A nanobody against a CBS domain-containing protein

Our target is a CBS domain-containing protein: MLPQLEEIEKRRKSLDLSQKELAKMVGVSQSMIAKIETGRINPSYTKTKDIFDLFESLEKKRETKIGEILEGKVVGIQKNDTVSKATRIMNDTGYSQLPVFDGTRIVGSITEKTVLNQILVRKDPKQLSTVTVELIMEDAFPTVNEDTPITVISSLLQYSQAVLVTKKGHIRGIVTKADLLKFVSKH

Our starting binder is a nanobody of 121 residues: QVQLVESGGGLVQAGGSLRLSCAASGYILSIEAMGWFRQAPGKEREGVAAMYMGDGFALYADSVKGRFTISRDKGKNTVYLQMDSLKPEDTATYYCAAVVETPDGEWTTQWGQGTQVTVSS

The predicted pose of the binder on its target:
């Protein structure tokens, strides 16, 4: 038994889809989606099933756990390392952000934006090669465990450039919006 | 008595290009880094691009990556900012800055007077 048609708008919005995006995915016009959602037309049984099958498929993808898609090692920097070392690491890896550690403890973060805004403006007139990361670092990235659904990760990435992933208290990985986009486009 | 002299600003249509230059001169022993900041009315000054002058390593704001290129003239204290695919939101006063070591052994950040870039839609 198919759900009621008035659920379409609610479920579309919960998946962060525009009417235009939904229309494209199910092969109809955006105008047709709008009319369906306002109750001005009833789609065929087949088209209705296509819409709800799409919702179920997308909702299932959003339940994927972040630990299932983690790749590679966490590349970070120590708080007493130089900013120059941090920028070299970001350049060599292509990463625009690094977690900052004190030993094994996460204490902050540093990004290309942080460095760019601070490299030419310093409080203490010392040579740039002596400026340590802790002098300019920002707050640590949000941390979640590996069993966290990717939808939660996606929400956190609206407010942070990265999310750290732990397993049993140890850092397992780092996730960016680009990493999630690769997963979505691949599946 | 360090001077940073900027040039290349102006008015351009969206999608167009401009090239800024900045030359540092005067009481200078060495320069570690040079770069560009911008400030639009009512907004905080933000970094646009910067370069370590020794090896030419460059940093960019996310908003300009792929559109702007910072470069240097080897053997001179000069950097350039090539600005392509300009957008109205790139409209700002652009300031050159440099981290300078003077012959006294003092380190300081020096700023240019700024040049206006206006991108019309």
């Amino acid at each position: 038994m198919l759900p009621q048609l008035e659920e379409i708008e609610k479920r579309r919005k919960s998946l962060d889809l525009s009417q235009k995006e939904l229309a494209k995915m199910v092969g109809v016009s955006q105008s047709m989606i709008a009319k369906i959602e306002t109750g001005r037309i009833n789609p065929s049984y087949t088209k209705t099933k296509d819409i709800f099958d799409l919702f179920e498929s997308l909702e299932k993808k959003r339940e994927t756990k972040i630990g299932e898609i983690l790749e590679g090692k966490v590349v970070g920097i120590q708080k007493n390392d130089t900013v120059s070392k941090a920028t070299r690491i970001m350049n060599d890896t292509g990463y625009s952000q690094l977690p900052v550690f004190d030993g094994t403890r996460i204490v902050g973060s540093i990004t290309e934006k942080t460095v760019l805004n601070q490299i030419l403006v310093r409080k203490d007139p010392k040579q740039l090669s002596t400026v340590t990361v802790e002098l300019i670092m920002e707050d640590a990235f949000p941390t979640v465990n590996e069993d966290t659904p990717i939808t939660v990760i996606s929400s956190l990435l609206q407010y942070s450039q990265a999310v750290l992933v732990t397993k049993k208290g140890h850092i397992r990985g780092i996730v960016t919006k680009a990493d999630l986009l690769k997963f979505v486009s691949k599946h | 008595q360090v001077q940073l002299v900027e040039s290349g600003g102006g008015l351009v249509q969206a999608g167009g290009s401009l090239r800024l230059s900045c030359a540092a001169s005067g009481y200078i022993l060495s320069i570690e880094a040079m770069g560009w900041f911008r400030q639009a009315p009512g907004k905080e000054r933000e970094g646009v691009a910067a370069m370590y002058m020794g090896d030419g390593f460059a940093l960019y704001a996310d908003s300009v990556k792929g559109r702007f290129t910072i470069s240097r003239d080897k053997g001179k204290n000069t950097v350039y900012l090539q600005m392509d695919s300009l957008k109205p939101e790139d409209t700002a006063t652009y300031y050159c800055a440099a981290v300078v070591e003077t012959p006294d052994g003092e380190w300081t950040t020096q700023w240019g007077q700024g040049t206006q870039v206006t991108v019309s839609s």

The site is largely helical. The target offers a hydrophobic patch of Val115, Leu116, Ile119, Leu120 and Leu128, along with charged Arg88 and Glu112. The nanobody meets it with all three CDR loops and part of its framework. Numbering runs sequentially along each chain, without an antibody scheme. Every structure and outcome here is a computed prediction, and none is measured. We compare each variant with the parent, the best design up to that point.

(1) In the p.Glu32Asp variant, predicted recognition of the target improves over the parent. In CDR1, Glu32 lies against target Gln127 and Leu128 and hydrogen-bonds to the Leu128 backbone. Aspartate keeps both Leu128 interactions, and binder Tyr52 picks up target Ser84. Perhaps the shorter acid makes the same bond with less flexibility to lose. This becomes our parent.

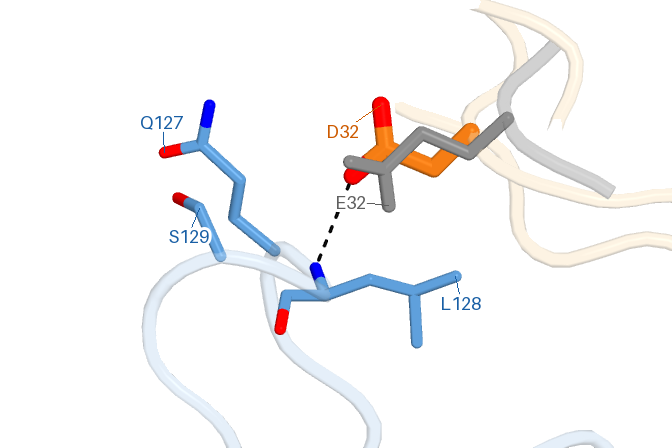
Here is p.Glu32Asp, with the old side chain gray, the new one orange, and target Gln127, Leu128 and Ser129 blue. In every panel, a dashed line is a polar contact in that particular model; some don't hold up in repeat predictions, and the text doesn't count them.

(2) Predicted affinity after p.Leu59Lys stands far below the parent's. Leu59, in CDR2, rests on target Thr87 and Leu116. With lysine, the binder cannot be placed reliably, so we can only infer that a charge is costly on this largely nonpolar surface.

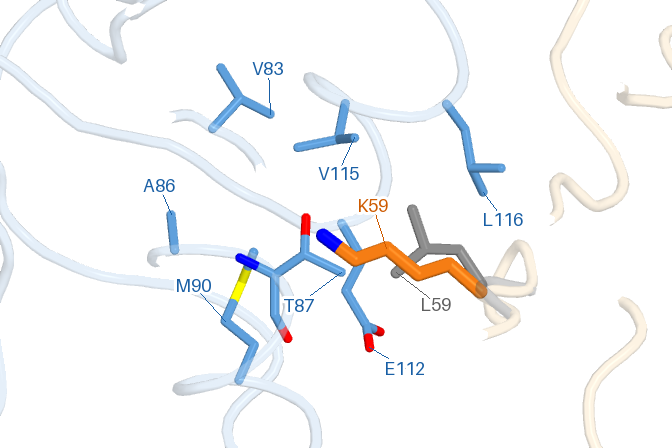
The p.Leu59Lys variant is laid onto the parent's pose, near target Thr87, Glu112, Val115 and Leu116.

(3) At the same position, p.Leu59Thr renders the modelled binder less sticky toward the target. Threonine trades target Thr87 for Val115, keeps Leu116 and hydrogen-bonds to the Glu112 backbone. The pose shifts, and binder Gly47 loses its backbone bond to target Asn117. A small polar residue seems a poor substitute for leucine's hydrophobic bulk.

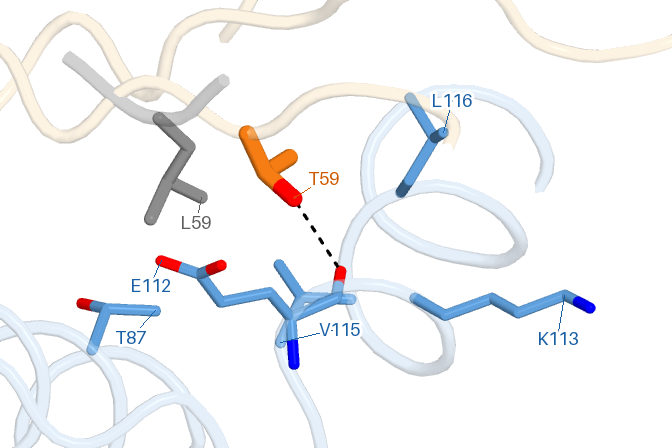
Here p.Leu59Thr appears with target Thr87, Glu112, Val115 and Leu116.

(4) In the p.Asp55Asn variant, computed recognition is far poorer than in the parent. Asp55, in CDR2, forms a salt bridge with target Arg88. Asparagine, similar in shape but neutral, hydrogen-bonds to target Glu112 instead, and binder Gly47 again loses its bond. The charge probably helps hold this loop in place.

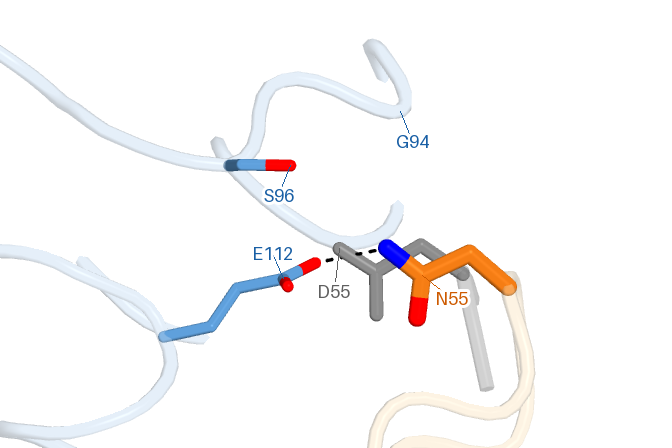
For p.Asp55Asn, the parent is laid onto the new pose, beside target Gly94, Ser96 and Glu112.

(5) Expected affinity after p.Gly35Leu falls far below the parent's. Gly35, in CDR1, only grazes target Leu120, and the leucine variant finds no dependable pose. There may simply be no room for a large side chain, though we have no new contacts to confirm it.

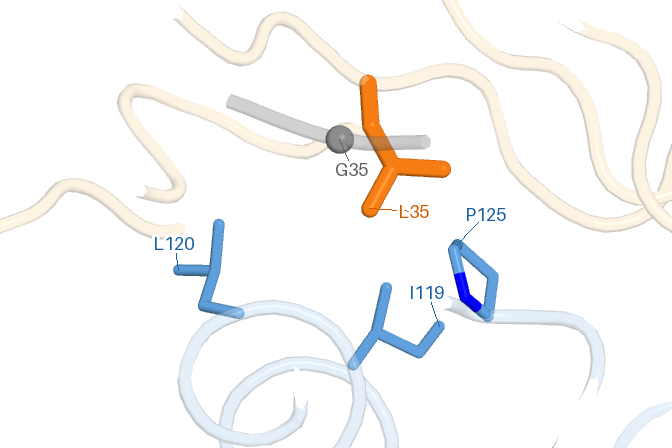
Target Ile119, Leu120 and Pro125 are drawn with p.Gly35Leu.

(6) The mutation p.Leu59His is predicted to make the binder less sticky. Histidine keeps leucine's target partners, Thr87 and Leu116, adds Val115 and hydrogen-bonds to Glu112. Yet the losses elsewhere include binder Asp55's salt bridge to target Arg88 and binder Gly47's backbone bond, which apparently outweigh the gains. We keep leucine.

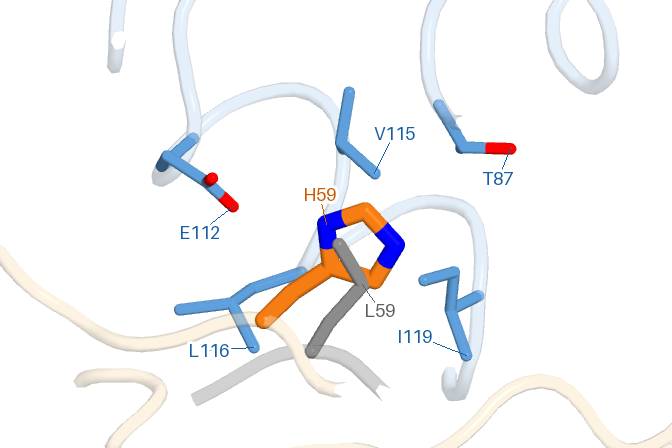
Here p.Leu59His sits among target Thr87, Glu112, Val115, Leu116 and Ile119.

(7) In the p.Ala50Phe variant, modelled recognition about equals the parent's. Ala50, in CDR2, just brushes target Leu116 and Leu120, whereas phenylalanine reaches Leu128. Target Leu120 gains binder Arg45 as a partner but loses binder Val99 and Thr109. It looks like an even trade, and alanine stays.

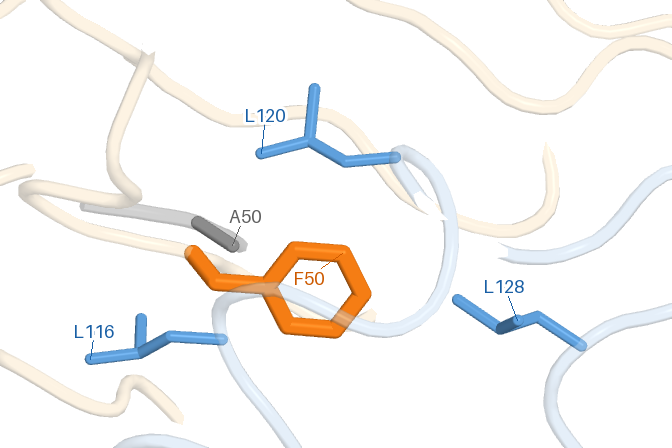
We see p.Ala50Phe with target Leu116, Leu120 and Leu128.

(8) Computed affinity after p.Asp55Ser stands below the parent's. Like asparagine, serine gives up the salt bridge with target Arg88 for a hydrogen bond to Glu112, and the binder sits in a different pose. Both neutral replacements point to the value of the charge, although the contacts don't explain why serine costs less.

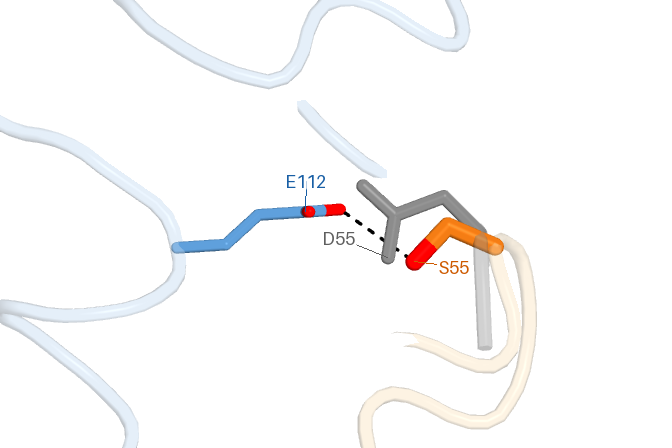
For p.Asp55Ser, the parent is laid onto the new pose, beside target Glu112.

(9) In CDR3, p.Thr108Ser leaves the modelled binder about as sticky as before. Either residue only skims target Pro125, so threonine's extra methyl group seems to matter little here. The parent is unchanged.

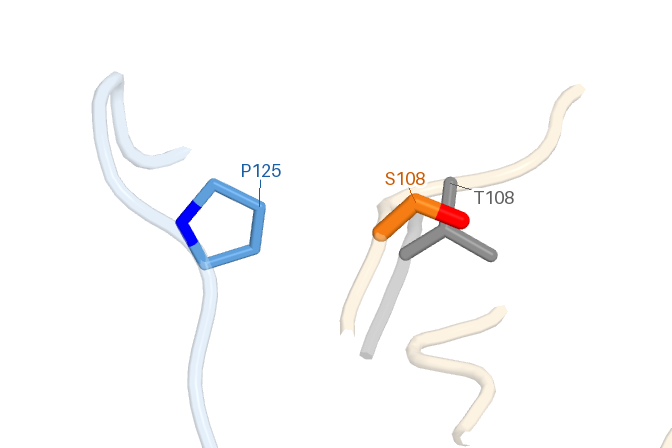
Target Pro125 is drawn beside p.Thr108Ser.

(10) In the p.Phe57Leu variant, predicted recognition is better than in the parent. In the parent's CDR2, Phe57 leans on target Arg88, while leucine spans Thr87, Arg88 and Asn91. Next door, the backbone of binder Ala58 gains a hydrogen bond to target Asn91, and binder Leu59 reaches target Glu112. Removing the rigid ring may let the loop settle against the helix. We carry this mutation forward with p.Glu32Asp.

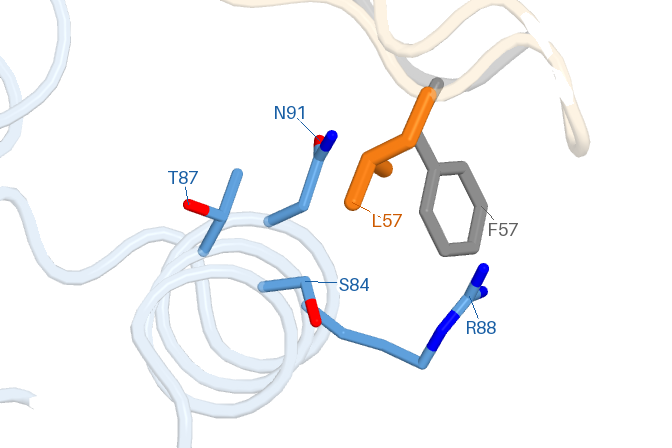
Here is p.Phe57Leu with target Ser84, Thr87, Arg88 and Asn91.

(11) Expected affinity after p.Tyr52Phe stands above the parent's. Tyr52, also in CDR2, touches target Ser84, Thr87, Ile119 and Leu128 and hydrogen-bonds to Thr87. Phenylalanine forfeits that bond and nestles among target Val83, Thr87, Val115, Leu128 and Ser129. Binder Asp32 also gains hydrogen bonds to target Gln127 and Ser129. Without its hydroxyl, the ring plausibly suits these mostly hydrophobic surroundings better. This is our new parent.

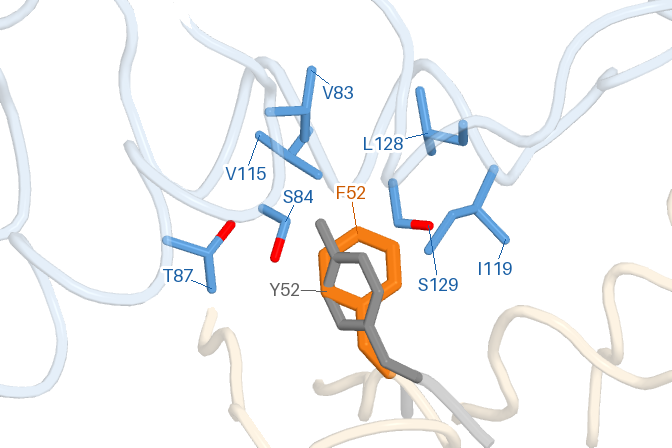
We see p.Tyr52Phe among target Val83, Thr87, Val115, Ile119 and Leu128.

(12) With p.Leu57Asn, the binder is predicted to be about as sticky as the parent. Asparagine lets go of target Thr87, keeps Arg88 and Asn91, and adds a hydrogen bond to Asn91. A polar residue of similar size can apparently make up for the lost packing. Leucine stays.

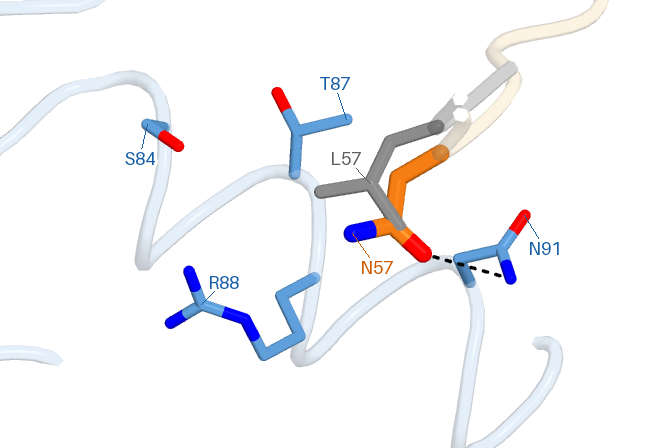
Target Ser84, Thr87, Arg88 and Asn91 accompany p.Leu57Asn.

(13) In the p.Asp32Ser variant, computed recognition is poorer than in the parent. Asp32 hydrogen-bonds to target Gln127, Ser129 and the Leu128 backbone. Serine holds no lasting contact, and the binder adopts another pose. Its short, neutral side chain probably cannot sustain the carboxylate's network.

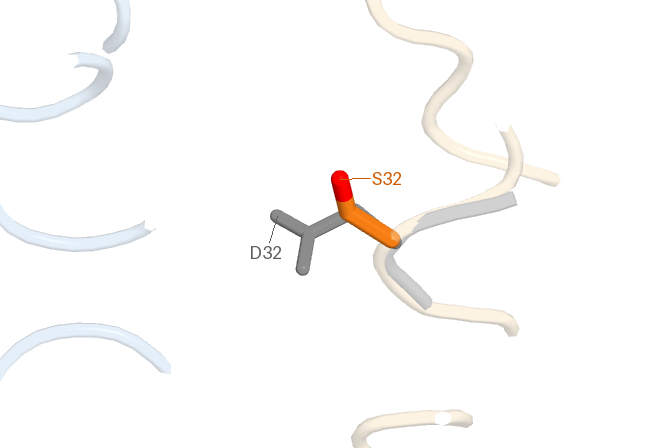
For p.Asp32Ser, the parent is laid onto the new pose, with no target residue near enough to draw.

(14) Predicted affinity after p.Leu57Arg stands far below the parent's. Arginine leaves leucine's target partners, Thr87, Arg88 and Asn91, to bond with the Met90 and Tyr95 backbones and form a salt bridge with Glu112. The pose shifts, and binder Asp32 loses its bonds to target Gln127 and Ser129. The long, charged side chain seems to draw the binder out of position.

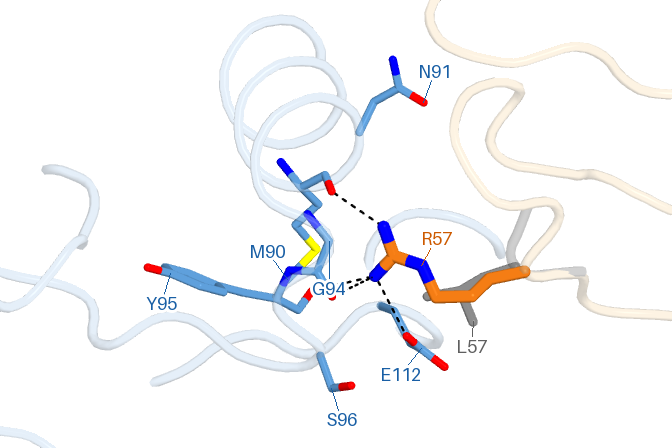
For p.Leu57Arg, the parent is laid onto the new pose, near target Met90, Gly94, Tyr95 and Glu112.

(15) Back in CDR3, p.Thr109Ile makes the modelled binder neither noticeably more nor less sticky. Thr109 hydrogen-bonds to the backbones of target Ile119 and Arg122, whereas isoleucine rests against Ile119 and Pro125. Binder Val99, Trp107 and Thr108 each lose an interaction. Hydrophobic contact may offset the losses, and we keep threonine.

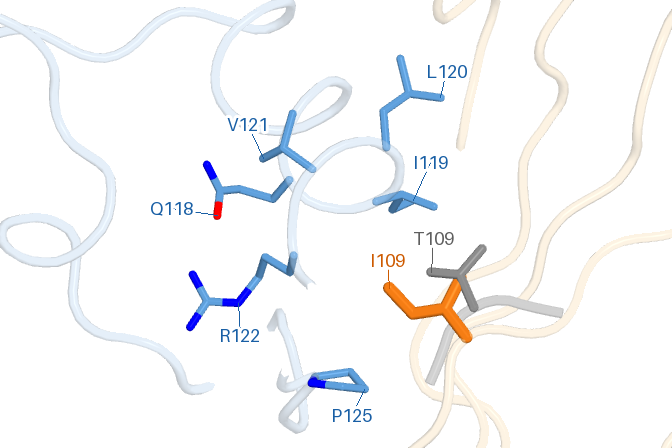
Here p.Thr109Ile appears with target Ile119, Arg122 and Pro125.

The best design therefore carries p.Glu32Asp, p.Tyr52Phe and p.Phe57Leu. It is predicted to bind far better than the starting nanobody, with a confidently modelled interface.

Its sequence is: QVQLVESGGGLVQAGGSLRLSCAASGYILSIDAMGWFRQAPGKEREGVAAMFMGDGLALYADSVKGRFTISRDKGKNTVYLQMDSLKPEDTATYYCAAVVETPDGEWTTQWGQGTQVTVSS

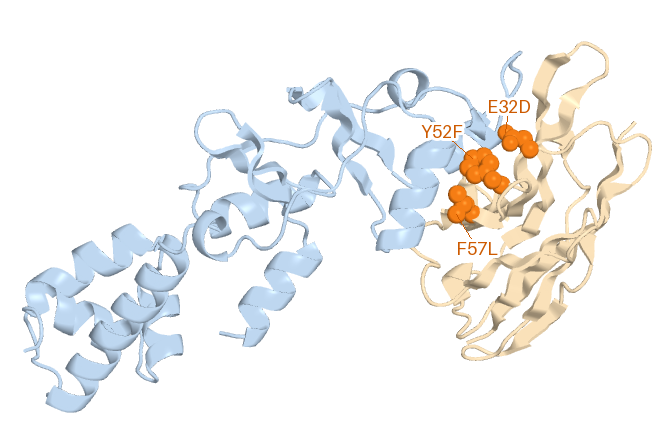
The whole final complex shows the target in pale blue, the binder in pale orange, and the side chains that differ from the start as orange spheres.

So what does this target want? In the binder's CDR2, the predictions favor phenylalanine over tyrosine at 52, facing target Val83, Val115 and Leu128. They favor a negative charge at 55, opposite target Arg88, and a medium-sized neutral residue at 57, leucine or asparagine, beside target Asn91. At 59 they prefer hydrophobic leucine, against target Thr87 and Leu116. In CDR1, they favor a short acid at 32 to bond with the target from Gln127 to Ser129.

Binder framework residues Phe37, Arg45 and Trp111 cover target Leu120, and binder Lys65 pairs with target Glu112, though no variant tests them. Binder positions 50, 108 and 109 tolerate the mutations tried, without gain. The predictions argue against leucine at 35, arginine at 57, polar or charged residues at 59, and removing the acid at 32 or 55. They also suggest judging any new hydrogen bond or salt bridge by what it displaces, since every mutated side chain that bonds to target Glu112 comes with weaker predicted binding.